The target was a DUF2383 domain-containing protein from Dyadobacter.

Target sequence: MENVGDNNFVPIIRALWNEQKNRELLYLEALKKDSMGNFRKLLSQGHVSAVLFQKEIRAIYDYFKCFLTDKELGDTNQIASLASLQSLENAKAPCEVASCLKKIESATLQLYKSLRSHLDREAEAVQVLDEHLSRISEFYEVLCKLEGSGTSRKPVSYTAAA

Starting minibinder sequence: MSKRRKQAKEIAGYYVKTAKLVDPDDFEDILVDAMETLLDLFGLVPPITEEELKEMVKKVKDEKDGEEMIDIVWDRAEALQ

In silico complex, binder last:
């Protein structure tokens, strides 16, 4: 048994911090789009949550980083991929924007679930992570519904505007 | 002041700049949406109505005004306890 991996969940925290930065970027670009209607409220919710959760994840990371060297702390990942940004940039209808944002929320949720499985002990961080997980799950569910409503249920093509 | 309150004020100030950057013609609507979300995330939505928030946002010109808006809301929330 090795205790050398005493920081094995720290890479997951760092990945979560990067995903919150990615969420912030993508929701901000989505907010700049025209004709989003009531979807703009969800985009605001996503963007504000990304800004806040990013700060809260950073605080959790800073608490644990005391077991890392300065060199290890300097290793940061790139933010959102160019493909994600291009897909969002090309999206025009709310359902297309929802499809793009759903992908980042799904990836973020998987990281939260992975991190949660490593932190079985009661800590103040667990409460924060559970609140994040709950809120982002709500965003994901709404995004899935918006994606589906534009593609399968009551398509806009029935309107006279076509 | 508490860590939560300071954090909320920082984010509110950031959003004054963000709303102008996103669409200056829709500044008030964008800022209202952002502030509604921020207040909800901090558990402050019950102290004010949407109409009250809209009136406050009309008076916001810079980051300091955004921070002051949060101070007013936070004081009201504490008074209700």
């Amino acid at each position: 048994m090795e205790n050398v991996g005493d920081n094995n969940f720290v890479p997951i925290i760092r990945a979560l911090w990067n995903e919150q930065k990615n969420r912030e970027l993508l929701y901000l670009e989505a907010l700049k789009k025209d004709s989003m209607g009531n979807f703009r409220k969800l985009l605001s919710q996503g963007h504000v949550s990304a800004v806040l959760f990013q700060k809260e994840i950073r605080a959790i990371y800073d608490y644990f980083k005391c077991f890392l060297t300065d060199k290890e702390l300097g290793d940061t990942n790139q933010i959102a991929s160019l493909a994600s940004l291009q897909s969002l940039e090309n999206a025009k209808a709310p359902c297309e924007v929802a499809s793009c944002l759903k992908k980042i929320e799904s990836a973020t949720l998987q990281l939260y679930k992975s991190l949660r499985s490593h932190l079985d002990r009661e800590a103040e961080a667990v409460q924060v992570l559970d609140e994040h997980l709950s809120r982002i799950s709500e965003f994901y569910e709404v995004l899935c519904k918006l994606e589906g409503s534009g593609t399968s249920r009551k398509p806009v093509s029935y309107t006279a505007a076509a | 002041m508490s860590k939560r309150r300071k954090q909320a004020k920082e984010i509110a100030g950031y959003y004054v700049k963000t709303a102008k950057l996103v669409d200056p013609d829709d500044f008030e609507d964008i800022l209202v949406d952002a502030m509604e979300t921020l207040l909800d995330l901090f558990g402050l939505v019950p102290p004010i109505t949407e109409e009250e928030l809209k009136e406050m946002v009309k008076k916001v010109k810079d980051e300091k005004d955004g921070e002051e808006m949060i101070d007013i809301v936070w004081d009201r929330a504490e008074a209700l306890q």

All structures and binding effects described here were computed, and none was observed in an experiment.

## Candidate 1: I11R and Y15F

Two mutations were made in the binder's first helix. Ile11 had packed against target Val51, Leu52 and Lys55, while Tyr15 had lain against target His47 and Val48 and hydrogen-bonded to both. Predicted affinity decreased, and the starting design remained the current lead. Arg11 kept the same neighbors but brought a positive charge near Lys55, Phe15 lost the hydrogen bonds, and the salt bridge from binder Arg4 to target Glu56 disappeared. Charge repulsion may have contributed, although the mutations were not separated.

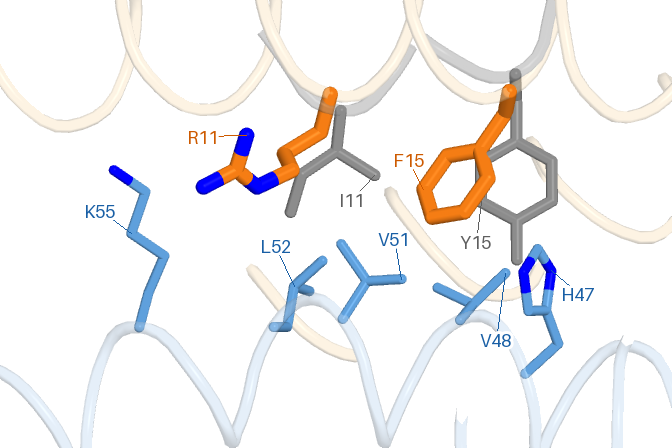
I11R and Y15F beside target His47, Val48, Val51, Leu52 and Lys55, with old side chains in gray, new ones in orange and target residues in blue. Here and below, any dashes link polar atoms that lie close in one sampled model; the text counts only contacts that most of the models share.

## Candidate 2: E36D

Glu36, in the binder's second helix, had formed a salt bridge with target Lys41. With E36D, predicted binding was essentially unchanged, and the mutation was not kept. The shorter aspartate hardly reached Lys41, suggesting that this bridge added little.

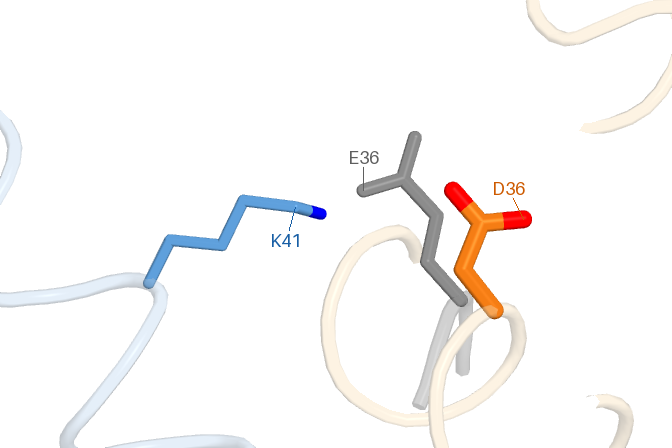
E36D beside target Lys41.

## Candidate 3: V22E

V22E replaced a first-helix valine that had rested against target Leu31 and Lys32. Predicted affinity fell sharply, and the current lead stood. The complex could not be modelled reliably, so the new contacts were unknown. A carboxylate may have been poorly suited to a spot against leucine, even with a lysine nearby.

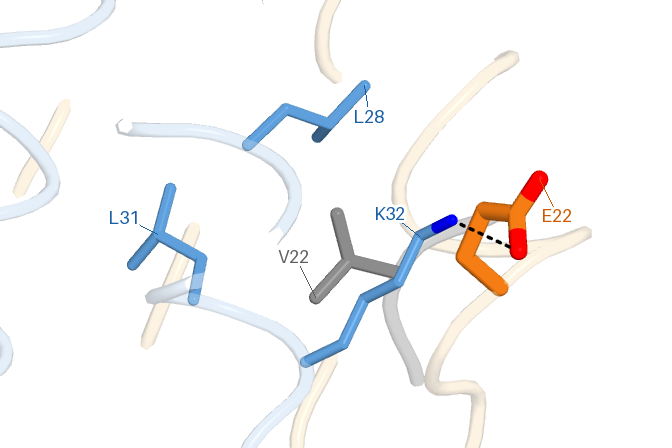
V22E near target Leu28, Leu31 and Lys32.

## Candidate 4: I11Q and V22W

This candidate changed binder Ile11, which had contacted target Val51, Leu52 and Lys55, and binder Val22, which had contacted Leu31 and Lys32. Predicted binding was greatly reduced, and both mutations were dropped. No dependable binding arrangement emerged. A polar amide at one greasy site or a bulky ring at the other could have been responsible.

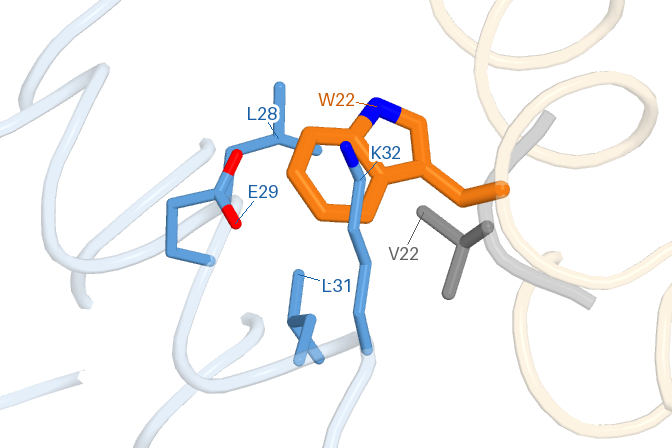
V22W near target Leu28, Glu29, Leu31 and Lys32, with the variant superimposed on the earlier design's pose.

## Candidate 5: T18V

Thr18, in the binder's first helix, had only grazed target Leu28 and His47. Predicted affinity increased with T18V, and this candidate became the current lead. Val18 packed against His47, and binder Leu21 gained contact with target Lys32. Valine has nearly the shape of threonine with a methyl in place of the hydroxyl, so the site probably preferred a nonpolar group of that size.

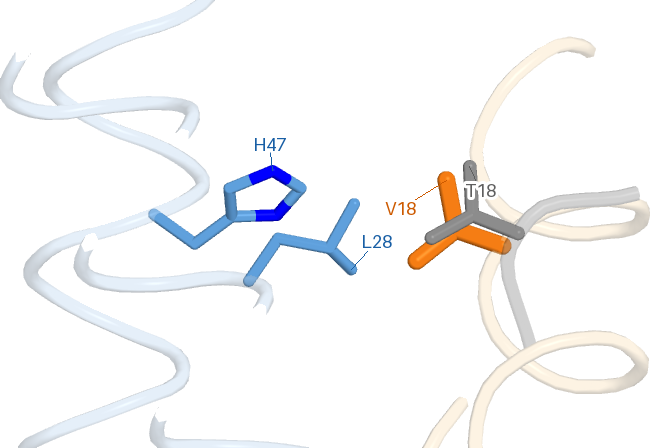
T18V beside target Leu28 and His47.

## Candidate 6: A34V

The backbone of Ala34, in the binder's second helix, had hydrogen-bonded to target Ser44. A34V produced a large decrease in predicted affinity and was discarded. Val34 contacted target Val48, the Ser44 bond was gone, and binder Gln7 lost contact with target Lys55. Valine may have fitted awkwardly, but the contacts did not explain the size of the loss.

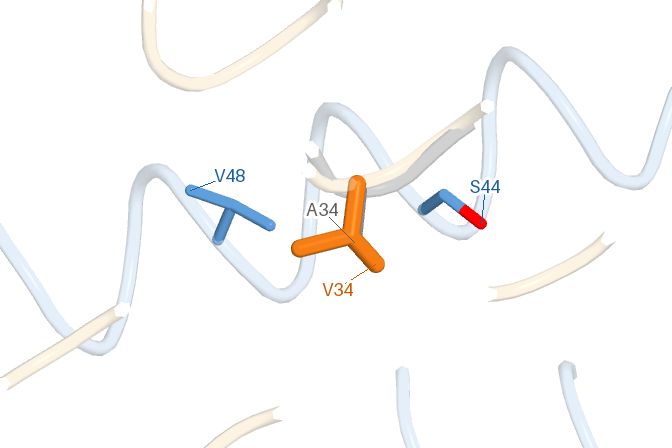
A34V beside target Ser44 and Val48.

## Candidate 7: L21D and L41N

Two binder leucines were made polar. Leu21 had touched target Lys32, and Leu41, in the second helix, had nestled among target Val48, Ser49, Leu52, Phe53 and Arg135. Predicted affinity fell steeply, so neither mutation was kept. Asp21 scarcely met Lys32, while Asn41 retained only Leu52 packing and formed a hydrogen bond to Arg135. The binder's Arg4 salt bridge and some of its contacts with Val48 also went. Lost hydrophobic packing at position 41 was a plausible cause, though L21D may have shared in it.

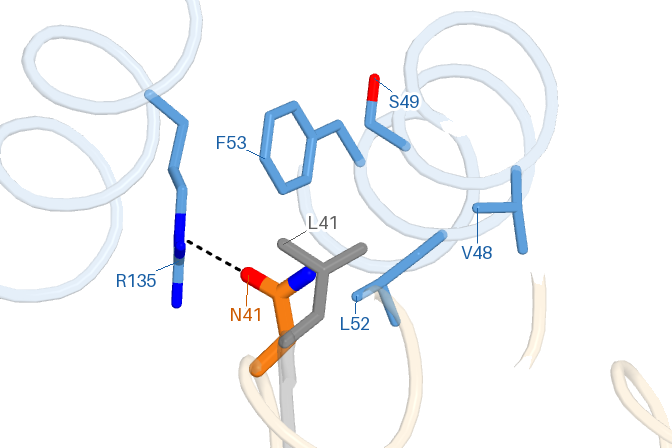
L41N among target Val48, Ser49, Leu52, Phe53 and Arg135.

## Candidate 8: V18K

V18K replaced the binder valine that had packed against target His47. Predicted binding was much reduced, and Val18 stayed. Lys18 left His47 and only brushed Leu28, while binder Leu21 and Ala34 lost their contacts with target Lys32 and Ser44. A long, charged side chain apparently could not substitute for a compact nonpolar one.

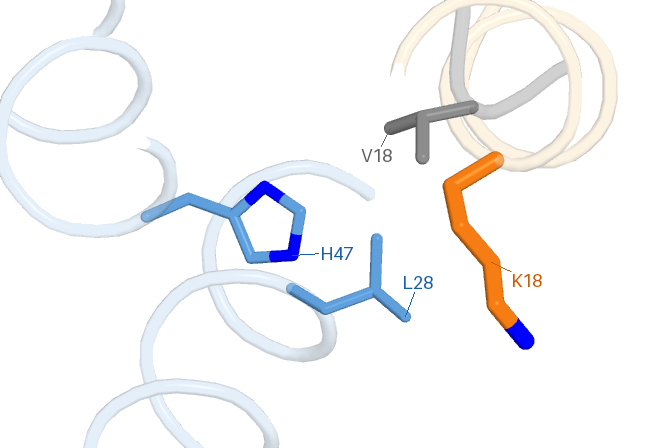
V18K near target Leu28 and His47.

## Candidate 9: L21H

In the binder's first helix, Leu21 had leaned on target Lys32. L21H left predicted affinity about level and was not adopted. His21 preserved the packing and added a hydrogen bond to Lys32. Such a bond may have gained little over the bonds both groups could make with water.

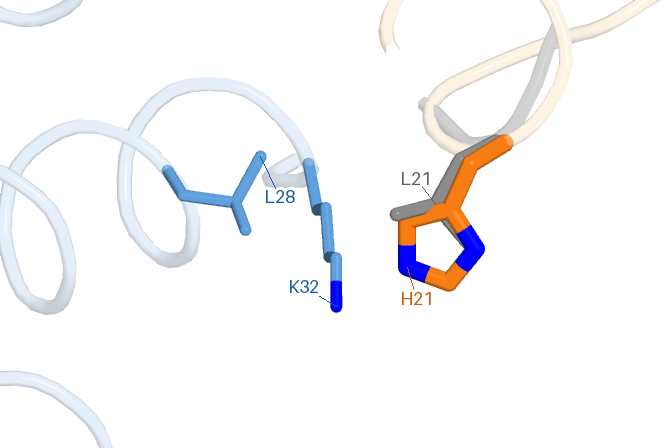
L21H near target Leu28 and Lys32.

## Candidate 10: R4H and A34V

Arg4, early in the binder's first helix, had formed a salt bridge with target Glu56, and the binder's Ala34 backbone had bonded to target Ser44. Predicted affinity decreased greatly, and the current lead was retained. His4 made little contact with Glu56, and Val34 again met Val48. Because A34V alone had caused a large loss, the effect of R4H could not be judged.

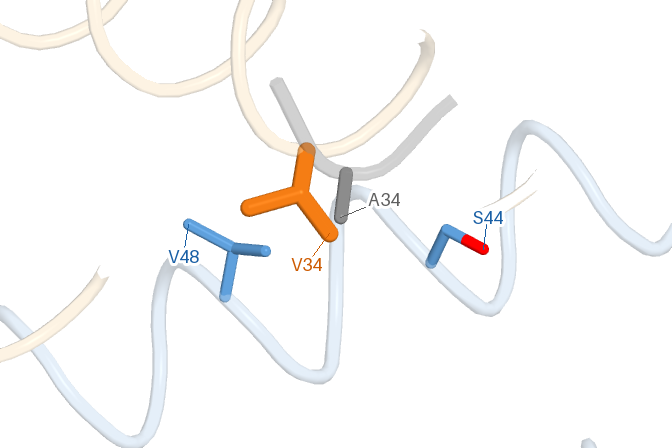
A34V next to target Ser44 and Val48.

## Candidate 11: Q7A and F42L

Binder Gln7, in the first helix, had packed against target Leu52 and Lys55, and binder Phe42, in the second, against Leu52. Predicted binding was little changed, and the pair was not carried forward. Ala7 largely withdrew from the target, whereas Leu42 still covered Leu52. The glutamine and the aromatic ring both appeared dispensable.

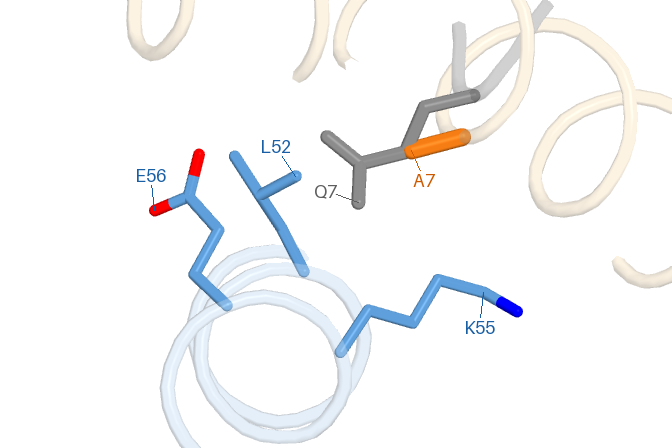
Q7A near target Leu52, Lys55 and Glu56.

## Candidate 12: A34T

A34T altered the binder alanine whose backbone had bonded to target Ser44. Predicted affinity held roughly steady, and the current lead stayed in place. Thr34 packed against Ser44 and Val48 without that hydrogen bond. Since threonine is branched like valine, shape alone was unlikely to explain the earlier A34V result, and the hydroxyl may have been better suited to the neighboring serine.

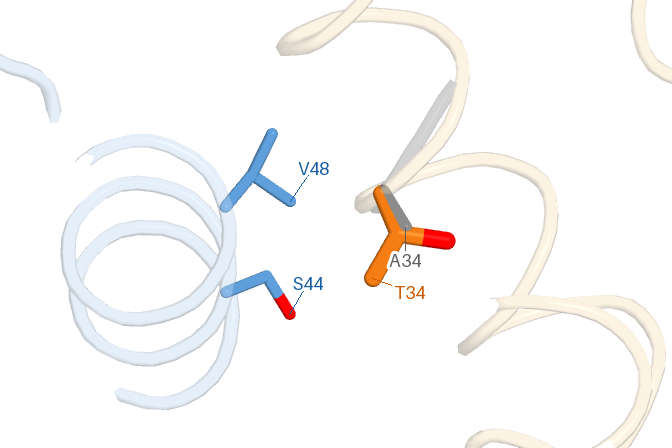
A34T beside target Ser44 and Val48.

## Candidate 13: Q7E and A34Q

This pair changed binder Gln7, which had touched target Leu52 and Lys55, and binder Ala34, which had bonded to Ser44. Predicted binding was about the same, and neither mutation was retained. Glu7 packed against Lys55 but lay near the like-charged target Glu56, so attraction and repulsion may have offset each other. Gln34 reached Val48, suggesting room for a longer side chain, while binder Ile11 lost contact with target Val51.

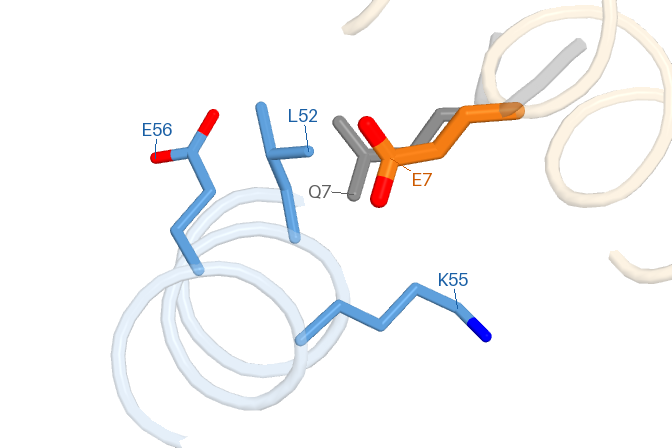
Q7E near target Leu52, Lys55 and Glu56.

## Candidate 14: I11Y

I11Y put an aromatic ring where the binder's isoleucine had met target Val51, Leu52 and Lys55. A steep fall in predicted affinity followed, and Ile11 was kept. Tyr11 touched the same residues, but binder Arg4 and Gln7 lost their contacts with target Glu56 and Lys55. The larger ring may have pushed this end of the helix away.

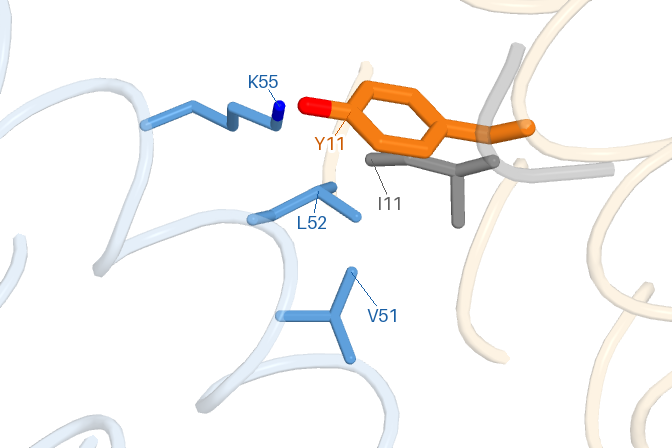
I11Y against target Val51, Leu52 and Lys55.

## Candidate 15: I11V and Y15F

Binder Ile11 had packed against target Val51, Leu52 and Lys55, and binder Tyr15 had both packed and hydrogen-bonded with His47 and Val48. Predicted affinity was nearly unchanged, so the current lead stood. Val11 touched only Lys55, and Phe15 lay against His47, Val48 and Val51. The Arg4 salt bridge was lost, as were the Val48 contacts of binder Leu38 and Leu41. Neither that bridge nor the tyrosine hydroxyl seemed essential, which pointed to I11R as the likelier liability in candidate 1.

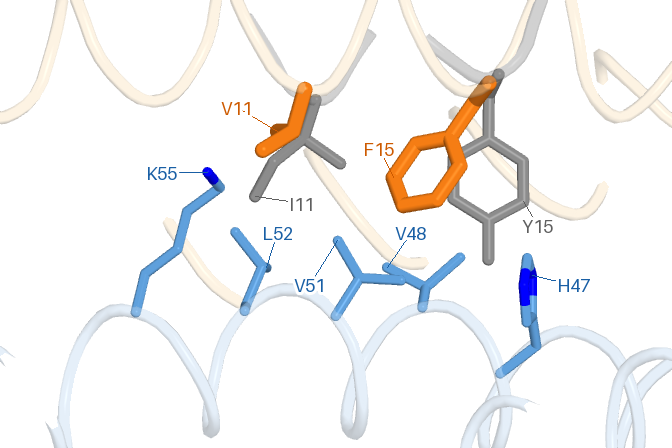
I11V and Y15F beside target His47, Val48, Val51, Leu52 and Lys55.

## Candidate 16: Y15N and V22Y

These mutations replaced binder Tyr15, which had engaged target His47 and Val48, and binder Val22, which in the current lead had touched Leu31. Predicted binding was reduced, and the candidate was set aside. Asn15 barely reached Val48. Tyr22 contacted Leu31 and Lys32, while binder Leu21 lost its hold on Lys32. Either poorer nonpolar cover of Val48 or crowding at position 22 could have accounted for the decrease.

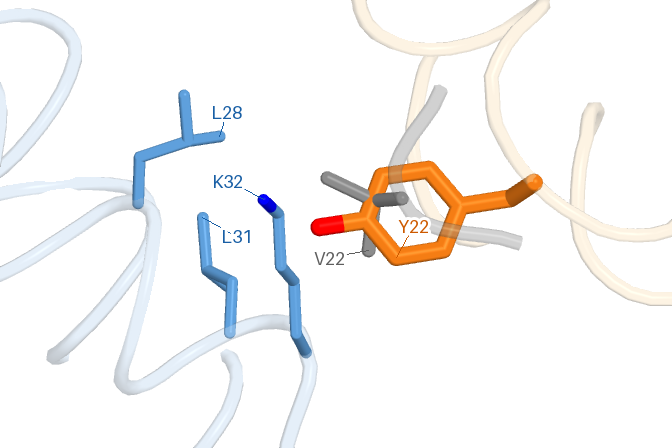
V22Y near target Leu28, Leu31 and Lys32.

## Candidate 17: Y15L and A34M

Binder Tyr15 had packed and hydrogen-bonded with target His47 and Val48, and binder Ala34 had bonded through its backbone to Ser44. Predicted affinity rose, and this candidate became the current lead. The hydrogen bonds were gone, and Leu15 and Met34 both packed against Val48, one from each helix. Aliphatic side chains may have enclosed this valine more snugly, with flexible methionine fitting where valine had not. Neither mutation was tested alone, so the gain belonged to the pair.

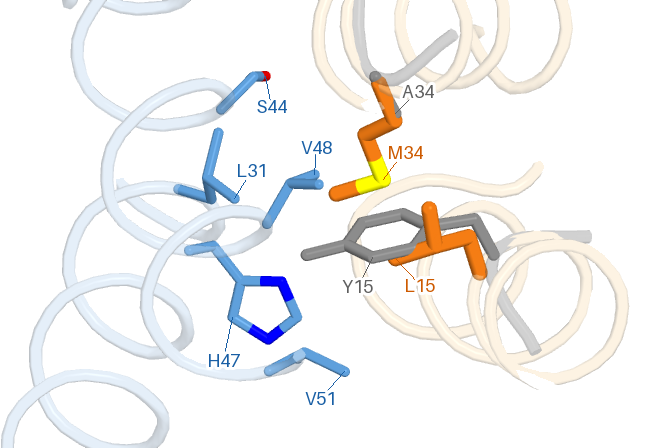
Y15L and A34M near target Leu31, Ser44, His47, Val48 and Val51.

## Candidate 18: L41I

Binder Leu41 had contacted target Val48, Ser49, Leu52, Phe53 and Arg135. With L41I, predicted affinity decreased, and the leucine was retained. Ile41 touched only Ser49. Isoleucine is similarly hydrophobic but branches nearer the backbone, so it probably could not reach as far into the site.

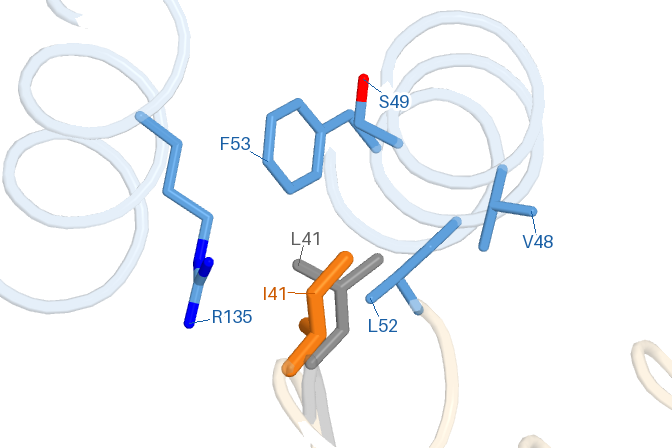
L41I among target Val48, Ser49, Leu52, Phe53 and Arg135.

## Final design and target preferences

The best design was candidate 17, carrying T18V, Y15L and A34M. Its predicted binding was improved over the start, and its interface was modelled with confidence.

Final sequence: MSKRRKQAKEIAGYLVKVAKLVDPDDFEDILVDMMETLLDLFGLVPPITEEELKEMVKKVKDEKDGEEMIDIVWDRAEALQ

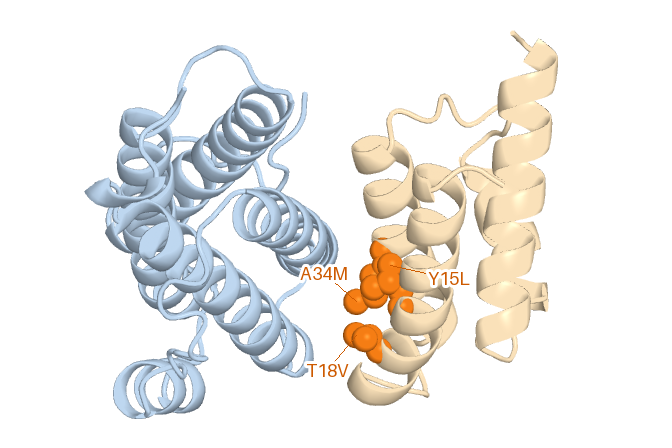
The final complex, with the target in pale blue, the binder in pale orange and the side chains that differ from the start as orange spheres.

The predictions favored aliphatic packing along the target's helical surface from His47 to Phe53. At binder position 41 they favored leucine, which reached Val48, Leu52 and Phe53, and at position 11 isoleucine or valine. They also favored valine at 18 against His47, valine at 22 against Leu31, and Leu15 together with Met34 around Val48, alongside binder Thr37 and Leu38.

Binder positions 7, 21, 36 and 42 tolerated some substitution. The salt bridges from binder Arg4 to target Glu56 and from Glu36 to Lys41 could each be lost with little predicted cost. Those from binder Asp26 to target Arg40 and from Asp40 to Arg135 persisted but were not tested, nor was the hydrogen bond from binder Tyr14 to target Glu24.

The predictions argued against tyrosine at binder position 11, lysine at 18, glutamate at 22, valine at 34 and isoleucine at 41. Less certainly, because these appeared only in pairs, they disfavored arginine or glutamine at 11, asparagine at 15 or 41, aspartate at 21 and large rings at 22. Overall, they favored nonpolar side chains of well-matched size and shape over added charge or hydrogen bonds.